The binder covers a largely greasy surface on the Retrotransposon gag domain-containing protein of Austropuccinia psidii MF-1. The surface is built from the target's N-terminal helix, the short loop after it, the next helix and the loop that follows, with a further helix contributing an aromatic patch at one edge. Charged side chains sit among the hydrophobic ones, so a binder meets both oil and charge here. All structures and binding effects described below are computed estimates, and none has been tested at the bench.

Target sequence: MEFIRGIDMIKEDFQLPDRLVTARFNTLFTGSPHRWYMKLRQAHGHQRWTWWKTQIINKWANDARRFKVETAFESSKFNADKDKALPWFCQQKDRLTALYPDMSELMIHRKIL

Starting minibinder, 72 residues: MKKVKDMTVEEIGESLGKRVSKLAKDFKELSEKHKKDYKYEFYFHFSAKNFSQFLEDLFDDYIEELKEKEAA

Modelled complex:
């Protein structure tokens, strides 16, 4: 996540206290992210920036990665001039398995073919 | 960069202000690109406006704390 790395570098270079970064999360998190933030704040109380980095990465980096995989899956069309059937199918299967680890082989086949 | 302990509040403000402005600008450009090309949920929820405001508040809070320490 680009903004997390940027915040980390500023925090390290200027030795910013964790409390200054965490105090302004209400400004950073609005809408759906704000509800997620409030839920975690209620459940876990005050936490250091390193704990919050982990929560943000787990929640939102996974969403960004899922979107890239979904886009690759949906945009990939079998092209007989460029693709071989088995490698292309295996790549699409790997994408679906990454998105839906519990998807059955039958459903995988239906989604690709 | 000069070590923070060796910097005046004015020097810190100039250096941190530049860093915060660059980060906000870079995120804004990335966010606009992704909204046009990919339209995925992350960039709808982490708007460039909110991130810029967060950085501005962080900057203001830190500078105010340093001024209070100087006055003490």
């Amino acid at each position: 996540m680009e903004f997390i790395r940027g915040i980390d570098m500023i925090k390290e270079d200027f030795q910013l206290p964790d409390r200054l970064v965490t105090a302004r999360f209400n400004t950073l998190f609005t809408g759906s992210p704000h509800r997620w933030y409030m839920k975690l704040r209620q459940a876990h109380g005050h936490q250091r920036w390193t704990w919050w980095k982990t929560q943000i990465i787990n929640k939102w980096a996974n969403d960004a990665r899922r979107f890239k995989v979904e886009t690759a899956f949906e945009s990939s069309k079998f092209n007989a001039d460029k693709d071989k059937a088995l490698p292309w199918f295996c790549q699409q299967k790997d994408r679906l398995t990454a998105l839906y680890p519990d998807m059955s082989e039958l459903m995988i086949h239906r989604k690709i073919l | 960069m000069k070590k923070v302990k060796d910097m005046t509040v004015e020097e810190i403000g100039e250096s941190l202000g530049k860093r915060v402005s660059k980060l906000a600008k870079d995120f804004k450009e990335l966010s606009e690109k992704h909204k046009k090309d990919y339209k995925y949920e992350f960039y709808f929820h982490f708007s460039a406006k909110n991130f810029s405001q967060f950085l501005e508040d962080l900057f203001d809070d830190y500078i105010e704390e340093l001024k209070e320490k100087e006055a003490a």

On the target, F3, I7, I10 and F14 line the first helix, L16 and P17 the loop, and L20, V21, R24 and L28 the second helix. P33 and W60 lie at the edge. The binder answers with three helices. Helix 1 runs along the target's first helix, and its R19 pairs with target D13. Helix 2 and the loop after it reach toward target P33 and W60. Helix 3 lies against the target's second helix, using F54, L58, D61 and Y62. The starting design is the first baseline; a variant replaces it only when predicted to bind more tightly.

## Variant 1: V20Y/F54Y/D61N/Y62H

Four substitutions arrive together. In helix 1, V20 only grazes target I10. In helix 3, F54 packs against target I7, R24, T27 and L28, D61 forms a salt bridge with target R24, and Y62 packs on target L16, P17 and L20 while its side chain hydrogen-bonds to the backbone of F14.

The variant is predicted to bind far more weakly, and the baseline stays. No reliable bound arrangement is predicted, so there are no new contacts to read. Losing the charge of D61 and the larger ring of Y62 may both hurt, but the four changes cannot be separated here.

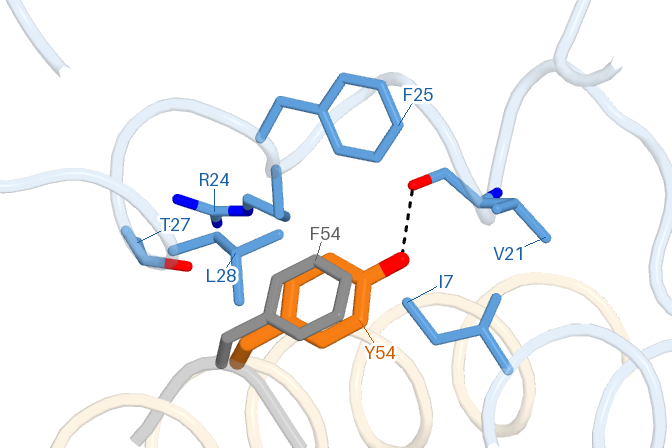
Close-up of F54Y, with the old side chain in gray, the new one in orange and target residues I7, V21, R24, F25, T27 and L28 in blue. In every panel, a dashed line is a polar contact in that particular model; a bond that most other predictions lack is treated as absent in the text.

## Variant 2: K39S

K39 sits in the loop before helix 2 and has no steady contact with the target. The substitution trades a long, charged side chain for a small polar one.

Predicted affinity is essentially unchanged, and the baseline stays. S39 makes no steady contact either, which probably explains the small effect.

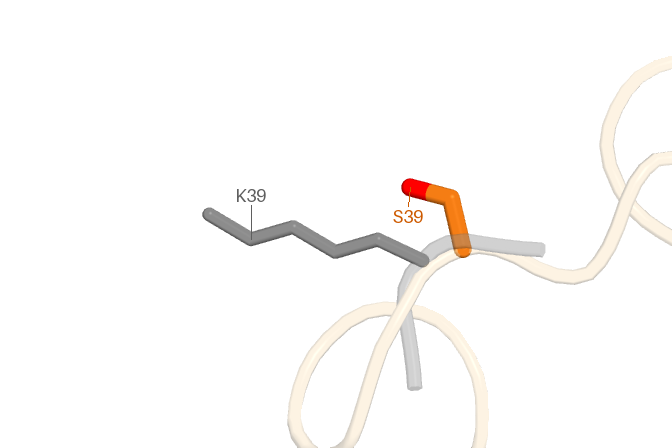
Close-up of K39S, with no target residue near enough to be drawn.

## Variant 3: D61G

This substitution tests D61 of helix 3 alone. It removes the whole side chain, and with it the salt bridge to target R24.

The variant is predicted to bind about as tightly as the baseline, which is kept. G61 only brushes R24, but nearby residues shift: the backbone of binder D57 now hydrogen-bonds to R24, L58 packs on R24, and H45 packs on target W60. These gains may offset the lost charge pair.

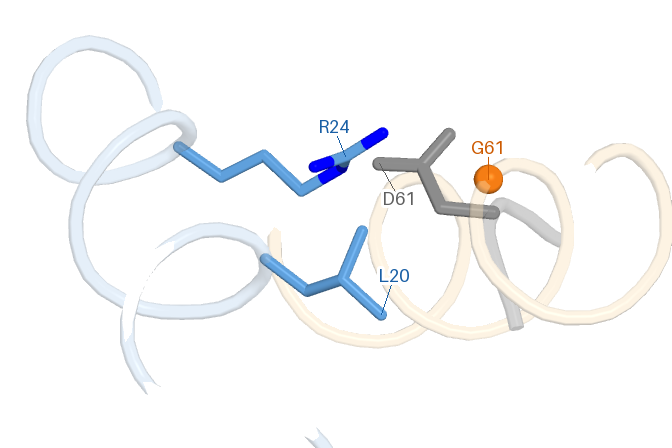
Close-up of D61G, with target residues L20 and R24.

## Variant 4: L23F/F46L/Y62E

L23, in helix 1, packs on target G6. F46, in the loop after helix 2, packs on target F3, L28, F29 and P33. Y62 is the helix 3 tyrosine that rests on L16, P17 and L20 and hydrogen-bonds to the backbone of F14. One substitution enlarges a side chain, one replaces an aromatic ring with leucine, and one puts a negative charge in place of a tyrosine.

Predicted affinity is far lower, so nothing is carried forward. The model again gives no dependable placement on the target. A charged glutamate is a poor match for the greasy surroundings of Y62, a likely contributor, though the other two substitutions may share the blame.

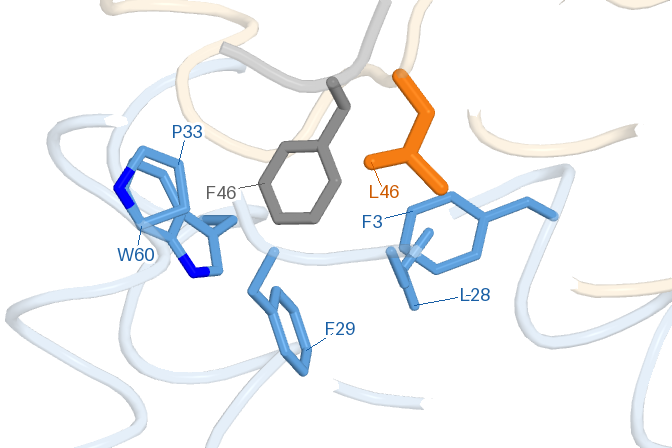
Close-up of F46L, with the variant laid onto the earlier design's pose and target residues F3, L28, F29, P33 and W60.

## Variant 5: S15E/H45T/F51L/F54Y

S15, in helix 1, packs on target F14. H45, in helix 2, packs on target P33. In helix 3, F51 packs on target F3 and I7, and F54 covers I7, R24, T27 and L28.

This variant is predicted to bind more tightly than the baseline. All four substitutions are carried forward, and it becomes the new baseline. E15 still packs on F14, T45 lightly touches P33 and W60, and L51 keeps F3 but not I7. Y54 packs on I7, V21, R24, F25 and L28, and its side chain hydrogen-bonds to the backbone of V21. Binder L58 loses its packing on V21. Tyrosine keeps an aromatic ring and adds a polar group, a plausible source of benefit, but the gain belongs to the set.

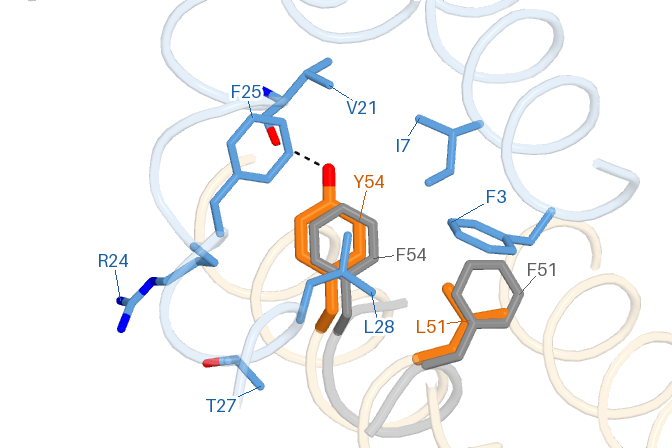
Close-up of F54Y and F51L, with target residues F3, I7, V21, R24, F25, T27 and L28.

## Variant 6: E64A

E64 lies in helix 3 without a steady target contact. Alanine removes its charge and most of its side chain.

The prediction barely distinguishes this variant from the baseline, which remains in place. A64 also stays clear of the target. A hydrogen bond between binder D57 and target T27 disappears, apparently without much cost.

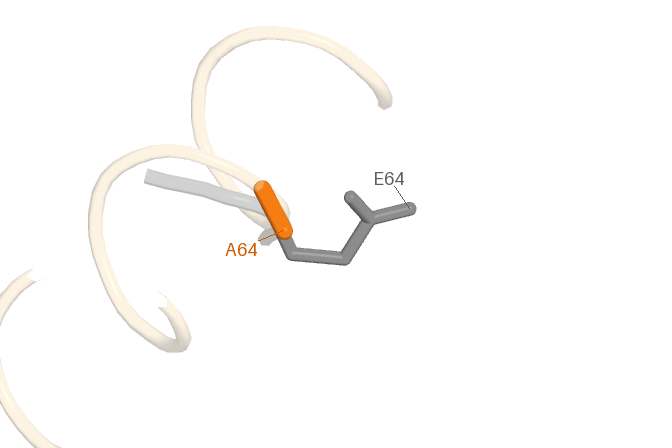
Close-up of E64A, with no target residue near enough to be drawn.

## Variant 7: Y62H

Here Y62 changes alone. In the current baseline it packs on target L16 and L20, and its side chain hydrogen-bonds to the backbone of F14. Histidine is also a ring, but a smaller and more polar one.

The variant is predicted to bind far more weakly, and the baseline is retained. The predicted complex is no longer dependable, so the contacts of H62 cannot be read. Histidine probably fills this greasy site less well than tyrosine. This substitution alone is enough for a large predicted loss.

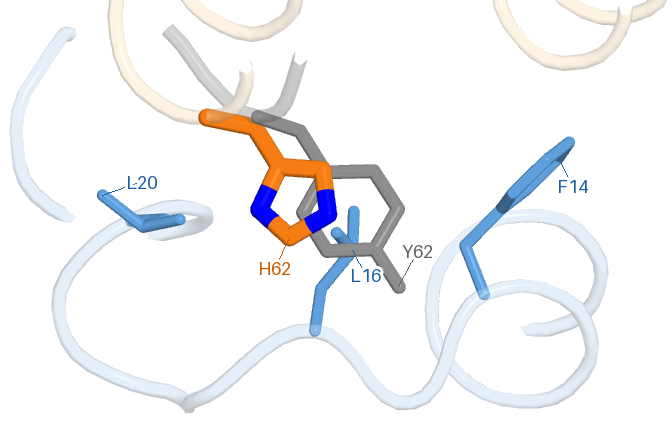
Close-up of Y62H, with target residues F14, L16 and L20.

## Variant 8: V20M/K35G/F42I

V20, in helix 1, only grazes target I10. K35, in a loop, has no steady contact. F42, in helix 2, packs on target F67 in this baseline. The set lengthens one hydrophobic side chain, strips another residue to glycine and swaps an aromatic ring for isoleucine.

Predicted affinity is higher, and all three substitutions join the baseline. M20 now packs on I10, G35 remains without contact, and I42 merely skims target D63. Elsewhere, binder F44 gains F3 and Y62 gains P17, while Y54 loses I7 and D57 loses its hydrogen bond to T27. Methionine's greater reach may help at I10, though the three effects are not separated.

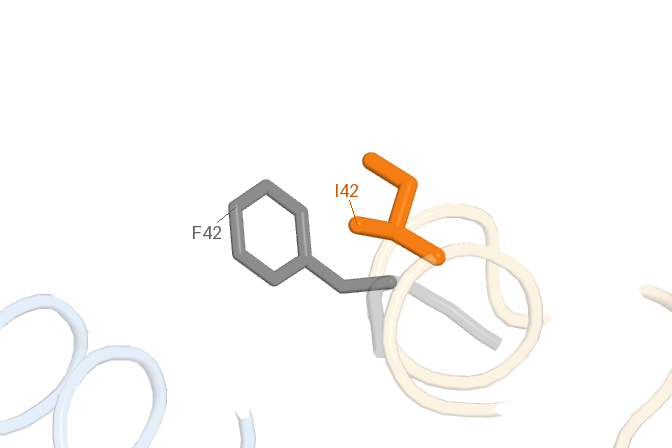
Close-up of F42I, with the old binder laid onto the new pose and no target residue near enough to be drawn.

## Variant 9: N50K

N50 begins helix 3. It packs on target L28, and its side chain hydrogen-bonds to the backbone of L28 and to T30. Lysine is longer and positively charged.

The variant is predicted to bind about equally well, and the baseline does not change. K50 packs on L28 and T30 but makes neither hydrogen bond, and binder Q53 loses its packing on T27. Lysine's longer chain may preserve enough contact to make up for the lost polar ones.

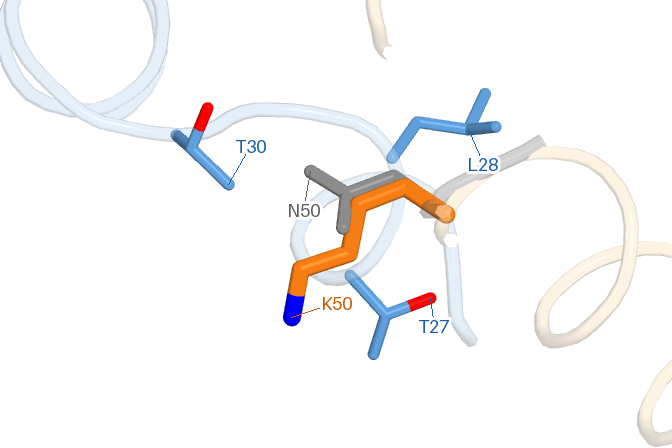
Close-up of N50K, with target residues T27, L28 and T30.

## Variant 10: V9I

V9, in helix 1, makes no steady contact with the target. Isoleucine is slightly larger and just as hydrophobic.

Predicted affinity holds steady, so the baseline stays. I9 does not reach the target either, and binder F44 loses its packing on F3. So mild a change in size, away from the interface, would be expected to matter little.

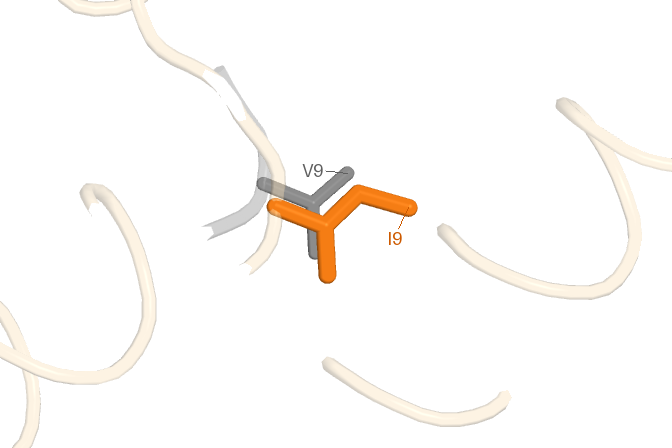
Close-up of V9I, with no target residue near enough to be drawn.

## Variant 11: L16Y/L23F/F27Q/K39E

Three substitutions fall in helix 1: L16 packs on target F14, L23 on F3, G6 and I7, and F27 on F3. The fourth is in the loop before helix 2, where K39 now packs on target F67.

The set is predicted to bind more weakly, and none of it is kept. Y16 packs on I10 and F14, and F23 on F3, G6 and I10, but Q27 only grazes E2 and F3, and E39 only grazes W60 and K68. Binder M20 loses I10, Y43 loses D63 and Y62 loses P17, while I12 gains F14 and D57 a hydrogen bond to T27. Polar glutamine is probably a weaker partner for F3 than phenylalanine, but the loss cannot be pinned on it.

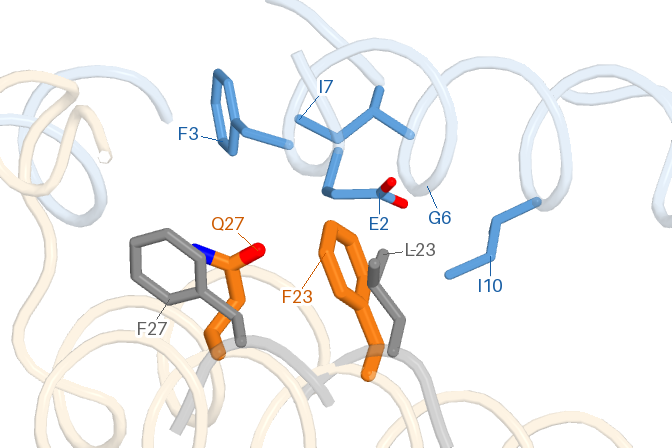
Close-up of L23F and F27Q, with target residues E2, F3, G6, I7 and I10.

## Variant 12: V4L/L16I/N50L

V4, near the binder's start, and L16, in helix 1, both pack on target F14. N50 packs on L28 and hydrogen-bonds to T30 and to the backbone of L28. The first two substitutions stay hydrophobic; the third replaces a polar side chain with a greasy one.

Predicted affinity falls sharply, and the baseline stands. No trustworthy pose remains to show new contacts. Leucine cannot make N50's side-chain hydrogen bonds, a possible factor, but the three changes are not resolved.

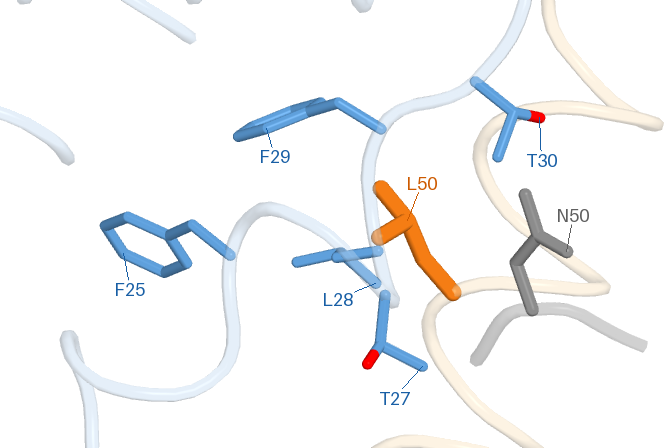
Close-up of N50L, with the variant laid onto the earlier design's pose and target residues F25, T27, L28, F29 and T30.

## Variant 13: L58A

L58, in the middle of helix 3, packs on target L16, L20 and V21. Alanine stays nonpolar but is much smaller.

The variant is predicted to bind far more weakly, leaving the baseline as it was. The modeled complex loses its definition, so A58 has no contacts to report. The likely reason is lost hydrophobic bulk against three greasy target residues.

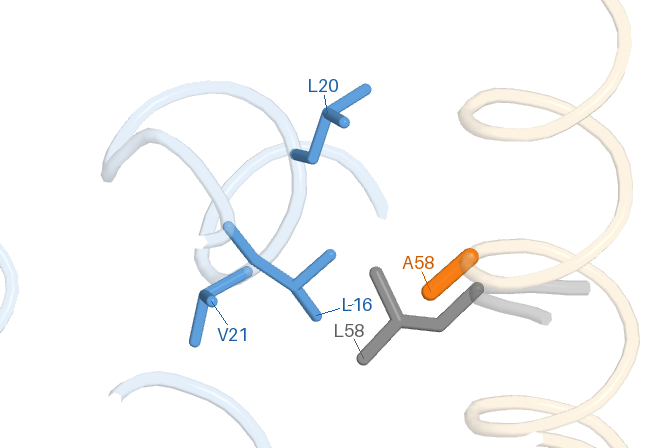
Close-up of L58A, with target residues L16, L20 and V21.

## Variant 14: Y43E/F44N/D57N/Y62N

In helix 2, Y43 packs on target W60, D63, A64 and F67, with side-chain hydrogen bonds to the backbones of D63 and F67, and F44 packs on F3. In helix 3, D57 packs on and forms a salt bridge with R24, while Y62 covers L16, P17 and L20 and hydrogen-bonds to the backbone of F14.

Binding is predicted to be much weaker, and the baseline holds. This time the contacts can be read. E43 only skims P33, N44 packs on D63, and N57 still packs on R24 without the salt bridge. N62 keeps L16 and L20 but loses P17 and the hydrogen bond to F14. Binder K39 also loses F67, and Q53 loses T27. Replacing three aromatic side chains with polar ones probably costs hydrophobic contact, though no single change can be blamed.

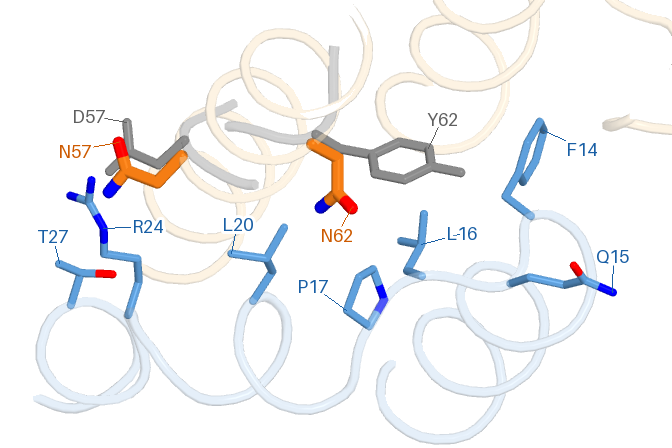
Close-up of Y62N and D57N, with target residues F14, Q15, L16, P17, L20, R24 and T27.

## Variant 15: R19A

Binder R19, in helix 1, packs on target I10 and F14 and forms a salt bridge with D13. Alanine removes the charge and most of the length.

Predicted affinity is about the same, and the baseline keeps its arginine. A19 still packs on I10 and F14, but the salt bridge is gone, and binder F44 loses F3. The surviving hydrophobic contact may explain why so little changes.

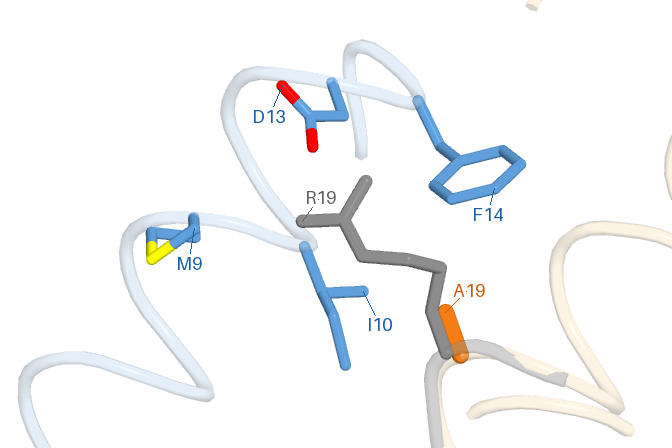
Close-up of R19A, with target residues M9, I10, D13 and F14.

## Variant 16: S31Q

S31, toward the end of helix 1, has no steady target contact. Glutamine is also polar and uncharged, but longer.

The variant is predicted to bind more tightly, so S31Q is carried into a new baseline. Q31 itself still makes no steady contact. Elsewhere, I42 gains packing on E2 and F3, and Y43 gains a side-chain hydrogen bond to the backbone of M1, while K39 loses F67, Y43 loses D63 and F44 loses F3. The contacts do not explain how residue 31 would bring this about.

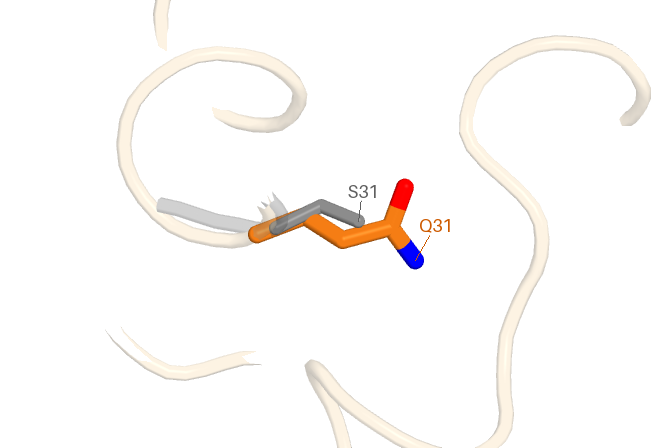
Close-up of S31Q, with no target residue near enough to be drawn.

## Variant 17: F27L/I42V/T45L/L55M

F27, in helix 1, packs on target F3. In helix 2, I42 packs on E2, F3 and W60, and T45 on P33 and W60. L55, in helix 3, only grazes I7. All four replacements are hydrophobic.

The set is predicted to bind more weakly, and the baseline is unchanged. The binder settles in a shifted position. L27 still packs on F3 and M55 now packs on I7, but V42 moves to F67 and L45 to F29, I56 and K59. I12 gains F14, K39 gains F67 and F46 gains L28, while M1 loses D13, E41 loses W60 and Y43 loses its hydrogen bond to M1. Bulkier leucine at 45 might favor the shift, but the combination hides the cause.

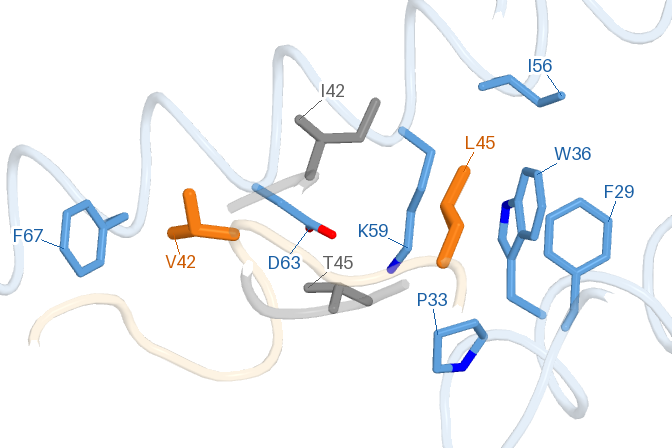
Close-up of T45L and I42V, with the old binder laid onto the new pose and target residues F29, P33, W36, I56, K59, D63 and F67.

## Variant 18: R19H/E41V/Y43E

Binder R19 packs on target I10 and F14 and pairs with D13. In helix 2, E41 packs on W60, and the side chain of Y43 hydrogen-bonds to the backbone of M1.

Predicted affinity is lower, and the three substitutions are set aside. H19 still packs on I10 and F14 but has no salt bridge, V41 only grazes W60, and E43 has no steady contact. I42 loses E2 and F3, and T45 loses W60, while F46 gains L28. Since R19A, which also removes the salt bridge, is nearly neutral, the changes in helix 2 may matter more, though neither is tested alone.

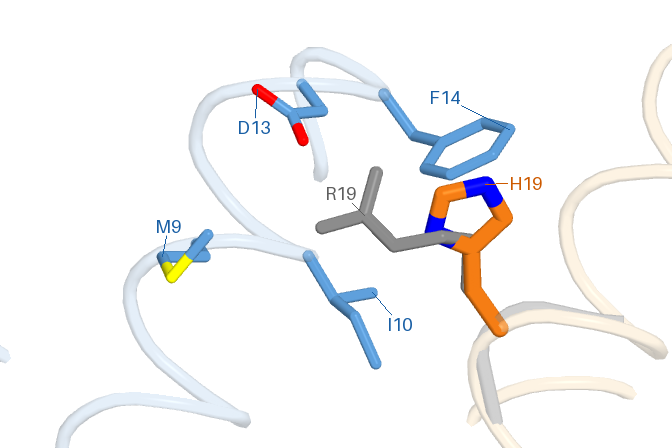
Close-up of R19H, with target residues M9, I10, D13 and F14.

## What this target wants from a binder

The best design is the baseline left by S31Q. It carries S15E, V20M, S31Q, K35G, F42I, H45T, F51L and F54Y, and is predicted to bind far more tightly than the starting design.

Final design: MKKVKDMTVEEIGEELGKRMSKLAKDFKELQEKHGKDYKYEIYFTFSAKNLSQYLEDLFDDYIEELKEKEAA

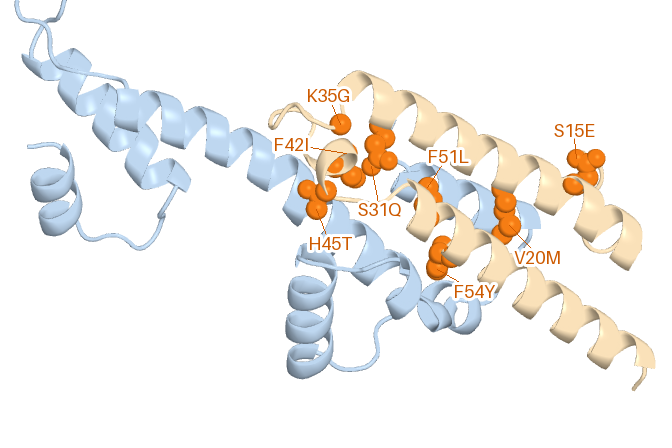
The whole final complex, with the target in pale blue, the binder in pale orange and the side chains that differ from the start as orange spheres.

The predictions favor helix 3 as the firmest part of the interface. Position 62 wants tyrosine: histidine alone brings a large predicted loss, and the sets containing glutamate or asparagine there also fare far worse. Position 58 wants a bulky hydrophobic side chain such as leucine to cover target L16 and L20; alanine is too small. Tyrosine at 54 suits the mixed surface around I7, V21 and R24, but its record is one favorable set and one unfavorable set that also contained Y62H.

Along helix 1, the predictions favor hydrophobic side chains facing F3, I10 and F14. Methionine at 20 and phenylalanine at 27 fit this pattern, though neither is isolated. In helix 2, isoleucine at 42 and threonine at 45 belong to the best design, and the set that changes both to other hydrophobic residues shifts the binder. Tyrosine at 43 is worth keeping, since both sets that place glutamate there do worse.

Charge pairs look less decisive than they first appear. Removing D61 or binder R19 individually costs little in the predictions, provided nearby contacts persist. Position 50 tolerates lysine, while leucine there appears only in a set that fails badly. Positions 9, 39 and 64 accept the mild changes tried alone. S31Q is a reminder that a residue without target contact can still matter in the predictions, for reasons the contacts leave open.

What the predictions advise against is shrinking L58, replacing Y62, or spreading polar substitutions across the aromatic contacts.